User: What chemical problem does a binder face on this RCK N-terminal domain-containing protein from Planctomycetota?

Expert: The site combines nonpolar side chains, exposed backbone and charged residues across strands, helices and loops. A binder has to cover the greasy parts without burying polar groups that lack a partner. All structures and outcomes here are computed predictions, not assay results.

User: The target sequence is: MEWTDTMMLEPTRKISITDSQRSLSCARVITVQGVTLLQVEDKSSAGIDSALEVLRGFRAIGRHVVLCDTTDLVVGRQFGKRVVECGTAELLVSCGLSGREIAIGARDAGLSLANVVVCSQAMAATEVMASRLVPGDTILLLGVNSELSEHLVAAIDERLSVKLAA

The starting design, a 65-residue minibinder, is: SKEEEERIAQQVTHMGLRAIAMAKRDPEKGKEYKRAFEEAAKKHPKAYKEFMKALAKLRRAGKID

Here is the predicted structure of the unmutated complex.
């Protein structure tokens, strides 16, 4: 499948995207200091699963990493298994009420204990995530709003832009 | 509105990215997702442009061909 500017097509009959927008997931791509972030704000299980498939489709240059704030998500151990098996995550940081459950699922699917971190609060999770990242990593953000993602981006920028004073 | 344009752009971006991700694993599903993306992109040229920026970021990072 080729993705080029040649996708210019003839106008077709109008199809309202507005009605489908209520069920569509949203994705935003952010790059900072060699780290790639895929922010998905969709809360539906279909949107979350689609996000894991997107992550899986990226070439494995660096690690695939997941940060999941479970506060407004309906997720459990089976989702944690899919993070590893489908998303190919090598690091999971989670928080919120179901954070422990998805961590157990990820461990059951083979992610080592050293690479599963459960935080009590979303801000703490962003700090832990920023401290563990290296250039080349790709992070899928699930349940993380724009305010929290901006904090994470700033933390990554600060931590990875530190120049070595000669 | 700018907020609505940004939301549409993010939705079109997800549609495009899922089509790319599915292309090898399930070519028929990938084609279906690509058609849906193409229809949305034709209706929303600004969203298509934003998707192409996101794709360029991913290509520059080596995540997508």
């Amino acid at each position: 499948m080729e993705w080029t500017d040649t996708m210019m097509l003839e106008p077709t009959r109008k199809i309202s995207i507005t009605d489908s927008q209520r069920s569509l997931s949203c994705a935003r791509v952010i790059t900072v200091q060699g780290v790639t972030l895929l922010q998905v704000e969709d809360k539906s299980s279909a949107g979350i699963d689609s996000a894991l498939e997107v992550l899986r489709g990226f070439r494995a240059i660096g690690r695939h990493v997941v940060l999941c704030d479970t506060t407004d998500l309906v997720v459990g151990r089976q989702f944690g298994k899919r993070v590893v098996e489908c998303g190919t995550a090598e690091l999971l940081v989670s928080c919120g009420l179901s954070g422990r459950e998805i961590a157990i699922g990820a461990r059951d699917a083979g992610l080592s204990l050293a690479n599963v971190v459960v935080c009590s609060q979303a801000m703490a999770a962003t700090e832990v995530m920023a401290s563990r990242l290296v250039p080349g990593d790709t992070i899928l953000l699930l349940g993380v709003n724009s305010e929290l993602s901006e904090h994470l981006v700033a933390a990554i920028d600060e931590r990875l832009s530190v120049k070595l004073a000669a | 509105s700018k907020e609505e344009e940004e939301r549409i752009a993010q939705q079109v971006t997800h549609m495009g990215l899922r089509a790319i991700a599915m292309a090898k694993r399930d070519p028929e599903k990938g084609k279906e997702y690509k058609r849906a993306f193409e229809e949305a992109a034709k209706k929303h040229p600004k969203a298509y442009k934003e998707f192409m920026k996101a794709l360029a970021k991913l290509r520059r990072a080596g995540k997508i061909d």

Each candidate is compared with the incumbent, the best design so far. Is K to A at position 42 a predicted gain, loss or neutral for binding?

Expert: Neutral, by prediction. This position in the binder's second helix has no steady target contact as lysine or alanine, so shortening it probably costs nothing. The starting design remains the incumbent.

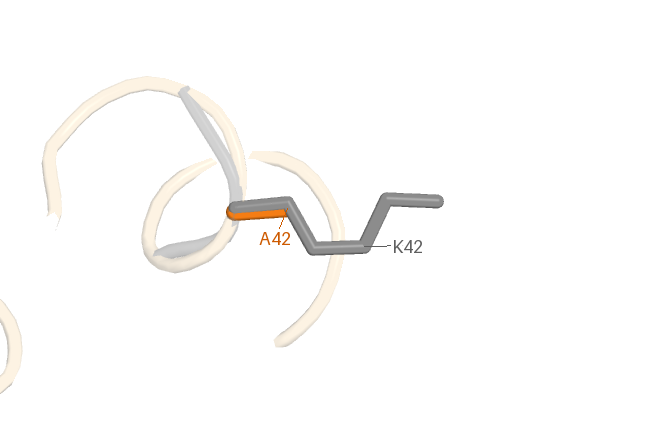
K to A at position 42, with the old binder laid onto the new pose; close-ups show old side chains gray, new ones orange and target residues blue, though none is near enough here. Dashes in these pictures mark polar contacts in a single prediction; the text counts only contacts that most of the models share.

User: True or false: K to R at position 31 is predicted to outperform the incumbent.

Expert: True, it should bind better, and it becomes the incumbent. Neither side chain at this second-helix position holds a target contact. The pose shifts, with binder K57 settling against target T31 and binder H14 losing a hydrogen bond to target S25. The contacts don't clearly explain the gain, which may be indirect.

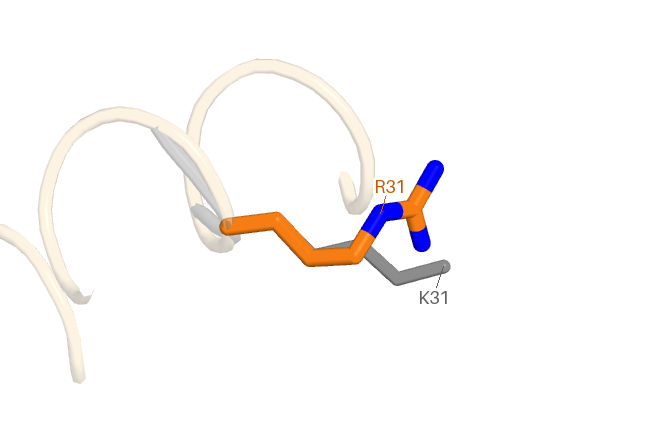
K to R at position 31, with the old binder laid onto the new pose and no target residue near enough to draw.

User: Would A to L at position 54 hurt predicted binding?

Expert: No, it should help, and it is carried forward. Both residues pack from the third helix against target V29, but leucine offers that valine more nonpolar surface. The pose shifts and binder K57 loses its contacts with target V29 and T31, so the fuller hydrophobic fit plausibly outweighs them.

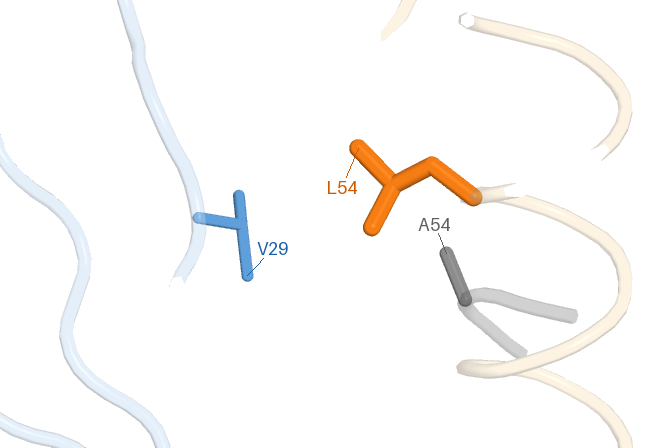
A to L at position 54, beside target V29.

User: If the incumbent acquires E to M at position 32 and M to K at position 52, which way does predicted binding move?

Expert: Downward, most likely, so both are dropped. Position 32, in the second helix, has no steady contact either way. Binder M52, in the third, only grazes target W3 and T4; lysine loses even that, and the pose shifts. Such faint contacts explain little, and either mutation could be responsible.

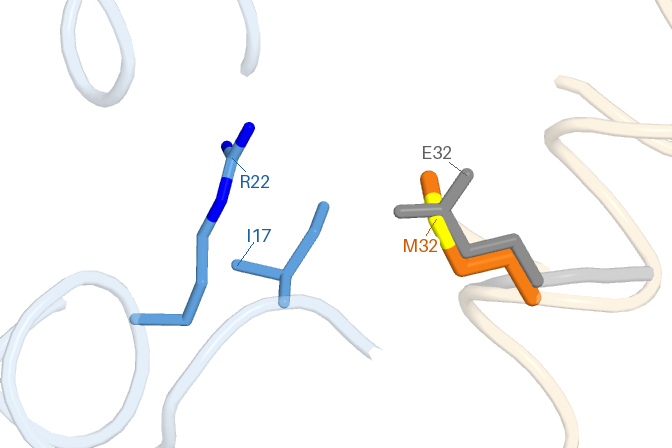
E to M at position 32, with target I17 and R22.

User: Do Q to N at position 10 and M to L at position 22 make this a weaker binder in the predictions?

Expert: Yes, far weaker, and the incumbent stays. In the first helix, Q10 lies along target C26, A27 and R28 and shares a backbone hydrogen bond with A27. The shorter asparagine loses R28 and that bond, while binder T13 leaves target A27. Position 22 still packs on target E53. New contacts, from binder R18 to target S50 and binder F51 to target W3, don't compensate. A loosened hold on the strand is a plausible cause, though neither mutation is tested alone.

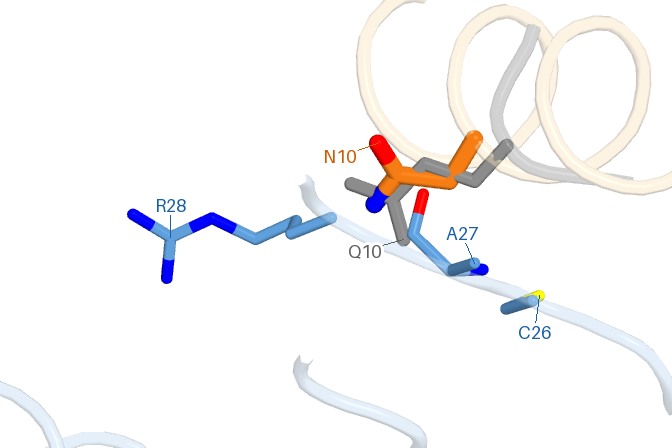
Q to N at position 10, with target C26, A27 and R28.

User: Briefly, how do K to P at position 34 and K to Q at position 63 change predicted binding?

Expert: They erode it severely, so neither is kept. Proline gives up binder K34's packing on target W3 and may distort the second helix. In the binder's tail, glutamine keeps contacts with target F58, R59 and T138, but loses I61 and the hydrogen bond to the G136 backbone. The pose shifts, trading contacts elsewhere, including a new salt bridge from binder R18 to target E53. Either mutation could account for the loss.

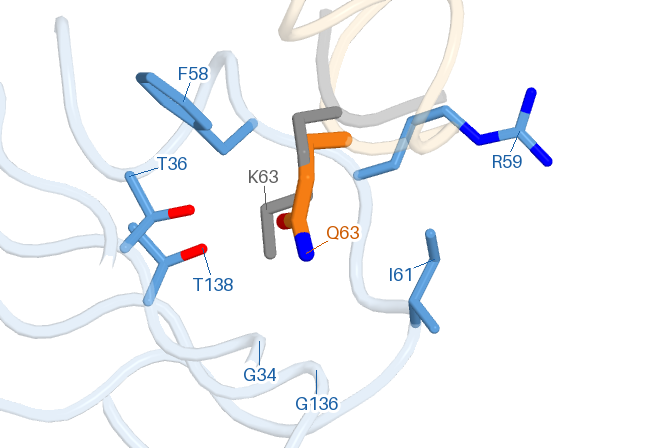
K to Q at position 63, with target residues including F58, R59, I61, G136 and T138.

User: How would you label K to R at position 57: gain, loss or neutral?

Expert: Neutral in the predictions, leaving the incumbent in place. This third-helix lysine now has no steady contact, whereas arginine hydrogen-bonds to target T31. That bond may do little more than replace one to water.

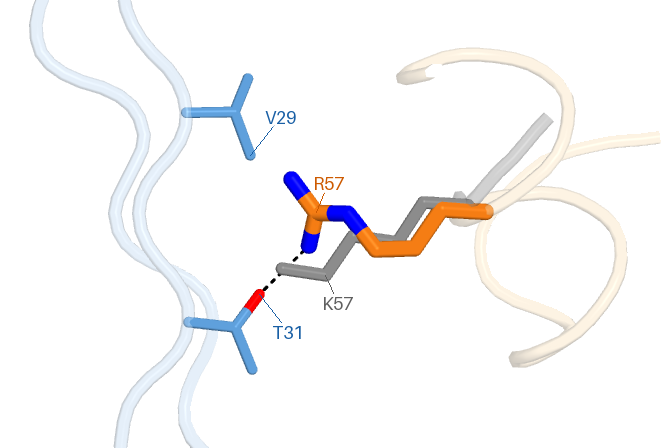
K to R at position 57, near target V29 and T31.

User: True or false: R to K at position 25 with I to L at position 64 is expected to beat the incumbent.

Expert: False, it is predicted to bind far worse and is discarded. Binder R25, in a loop, packs against target R56 despite their like charges, while the tail's I64 brushes target G57, F58 and R59. The candidate has no reliable placement, so its contacts can't be read. Both mutations look conservative, but lysine lacks arginine's flat guanidinium and leucine branches differently. Either might matter.

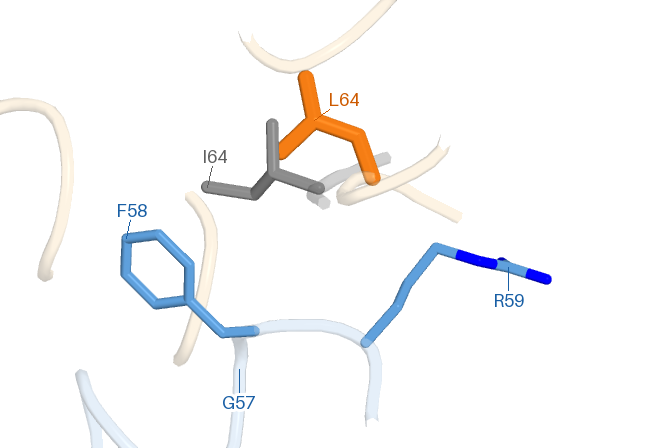
I to L at position 64, laid onto the earlier design's pose, with target G57, F58 and R59.

User: Would D to Y at position 65 hurt how well the binder is predicted to stick?

Expert: No, likely no real effect, and it isn't adopted. The binder's terminal aspartate forms a salt bridge with target R59, and tyrosine packs on that arginine instead. The pose shifts and binder M15 meets target L24. Packing appears to be a fair exchange for the charge pair.

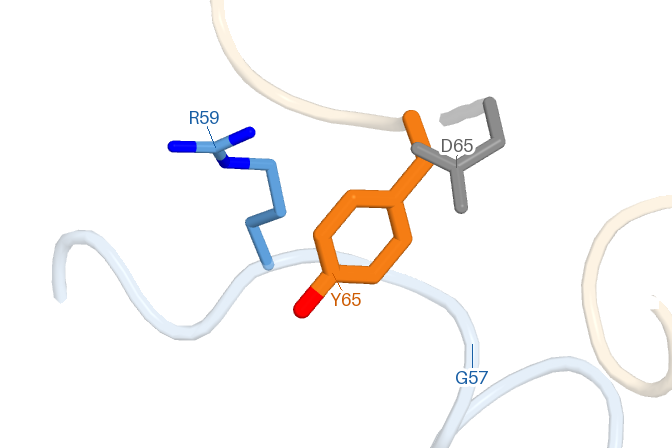
D to Y at position 65, with target G57 and R59.

User: Suppose the incumbent takes L to V at position 17 and A to F at position 40. Where does predicted binding go?

Expert: Steeply downward, so the incumbent stands. Binder L17 packs from the first helix onto target V54, while binder A40, in the second, has no steady contact. The candidate finds no dependable pose. Valine is shorter and less comfortable in a helix, and phenylalanine could crowd its neighbors, but this pair can't separate those explanations.

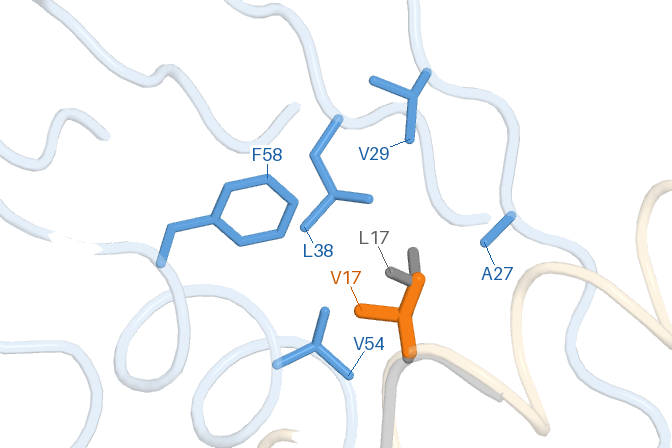
L to V at position 17, laid onto the earlier design's pose, with target A27, V29, L38, V54 and F58.

User: Is the binder predicted to be weaker with A to R at position 40 and K to L at position 42?

Expert: Not weaker, just about equivalent, so nothing is carried forward. The pose shifts and arginine reaches target L24, while leucine gives up the contact with target P11 that binder K42 has in the incumbent. These contacts may be minor or may cancel. Position 40 can apparently accommodate a long side chain.

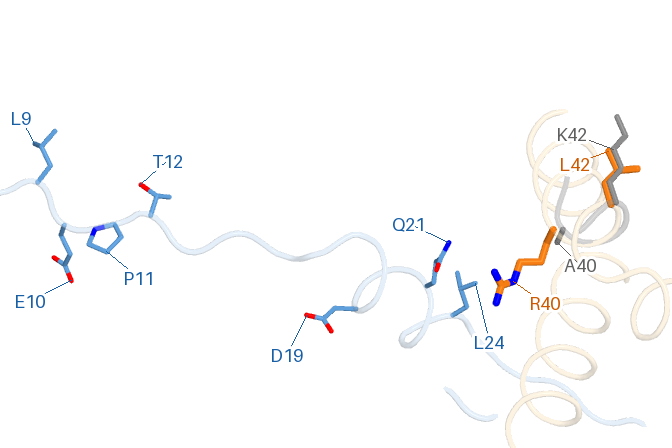
A to R at position 40 and K to L at position 42, with target residues including P11 and L24.

User: What do K to Q at position 34 and K to I at position 43 do to predicted binding?

Expert: They leave it as is, and the incumbent is unchanged. Packing on target W3 fades to a light touch with glutamine, and position 43, also in the second helix, goes from skimming target K14 to skimming S16. Binder K34's contact thus seems dispensable, which suggests the earlier loss came from proline itself or from glutamine at 63.

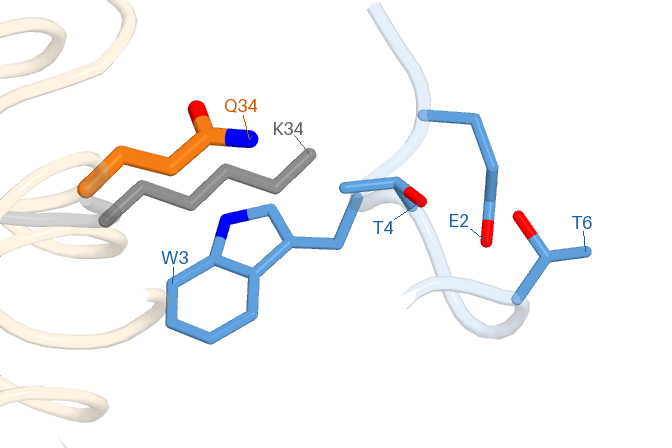
K to Q at position 34, near target E2, W3, T4 and T6.

User: Gain, loss or neutral for L to F at position 58 with R to L at position 59?

Expert: A large predicted loss, and both are set aside. In the third helix, binder L58 packs on target F58, and phenylalanine extends that to V29 and T36. Binder position 59 loses a faint contact with target W3. Elsewhere, binder M15 and D65 gain packing, but binder T13 leaves target A27. The contacts don't account for so large a drop. The ring may be too bulky, or the lost arginine may matter.

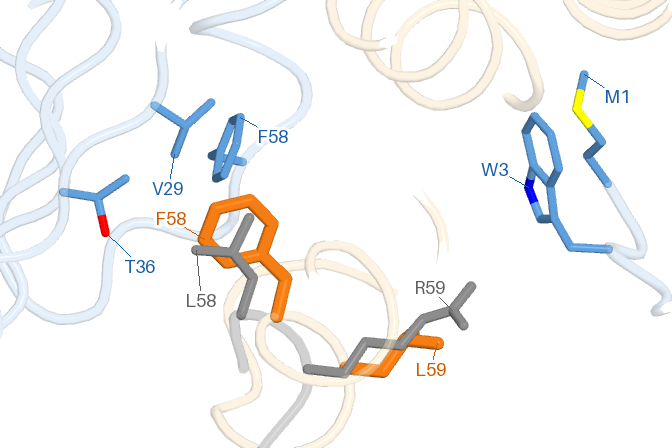
L to F at position 58 and R to L at position 59, with target M1, W3, V29, T36 and F58.

User: True or false: L to V at position 17 with A to L at position 40 should outperform the incumbent.

Expert: False, it is predicted to fall far short, again without a trustworthy pose, and is not kept. Both valine candidates fare badly, while the one with arginine at 40 holds level. That points toward binder L17's reach to target V54, although a bulky hydrophobic residue at the otherwise noncontacting position 40 could also be harmful.

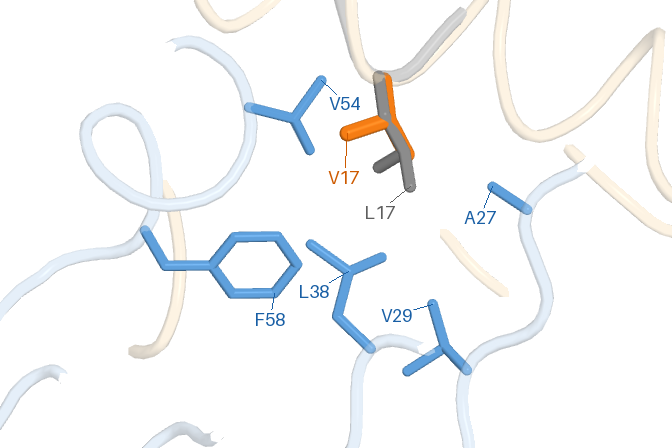
L to V at position 17, laid onto the earlier design's pose, with target residues including V54 and F58.

User: Would R to V at position 25 hurt predicted binding?

Expert: Yes, it's predicted to hurt badly, so arginine stays. Packing on target R56 disappears, and the binder adopts a different pose in which valine just grazes target T31. This single mutation isolates position 25. Arginines can stack their flat ends despite like charges, which could also explain the poor result with lysine, though an effect on the binder's loop shape is possible too.

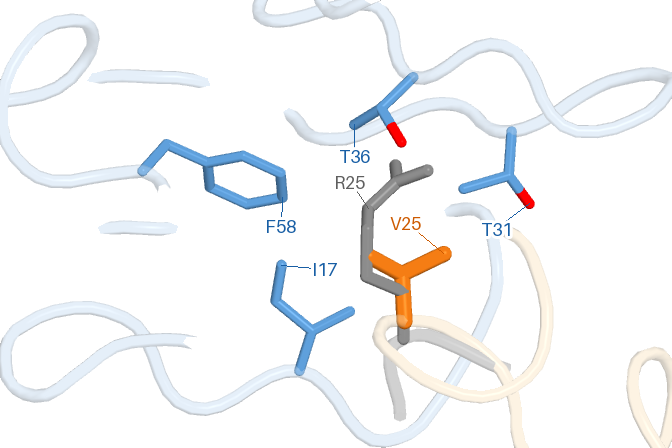
R to V at position 25, with the old binder laid onto the new pose, and target I17, T31, T36 and F58.

User: With H to F at position 14 and K to R at position 63, which way would predicted binding move?

Expert: Upward, most likely, making this the incumbent. In the first helix, phenylalanine gives up histidine's hydrogen bond to target S50 and its contact with C26, but packs on S25, A27, V40, S50 and V54. A nonpolar ring plausibly suits this hollow between strands and helix. Arginine at 63 keeps the bonds to the backbones of target R59 and G136 and adds one to G34, while losing F58, I61 and T138. Its guanidinium is well suited to backbone carbonyls. The credit can't be divided between the mutations.

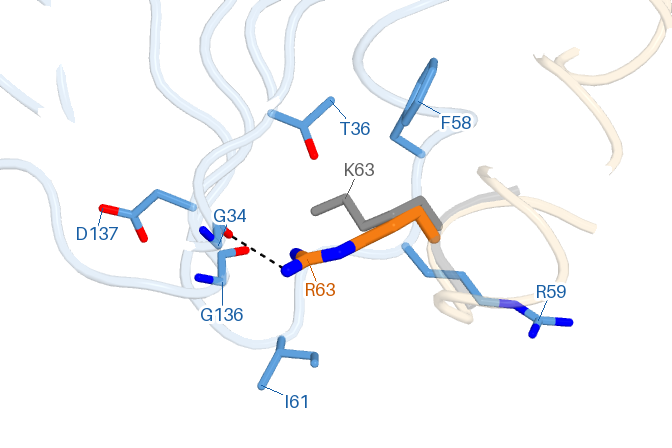
K to R at position 63, with target residues including G34, R59 and G136.

User: Which design is best overall?

Expert: That one, predicted to bind far better than the start, with a confidently modelled interface. It carries H to F at 14, K to R at 31, A to L at 54 and K to R at 63.

Its sequence is: SKEEEERIAQQVTFMGLRAIAMAKRDPEKGREYKRAFEEAAKKHPKAYKEFMKLLAKLRRAGRID

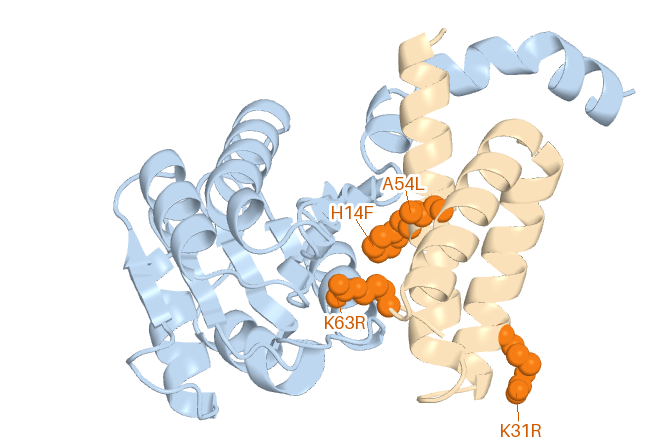
The whole final complex, with the target pale blue, the binder pale orange and side chains that differ from the start as orange spheres.

User: So what does this target want from a binder?

Expert: The predictions favor a nonpolar center, with binder F14 and L17 against target V54, binder L54 on target V29, and binder L17, L58 and I64 around target F58. Of these, only leucine at 54 is shown to help by itself.

Around that center, they favor binder Q10 along the target's strand at A27, arginine at 25 against target R56, and a long, positive side chain at 63 for the backbone near target G136. Position 65 accepts either a salt bridge or aromatic packing with target R59. Arginine at 31 seems to help indirectly.

The clearest thing to avoid is valine at 25. On evidence from paired mutations, the predictions also discourage shortening 10 or 17, proline at 34, phenylalanine at 58 and glutamine at 63. Added contacts at 40 or 57 bring no predicted gain.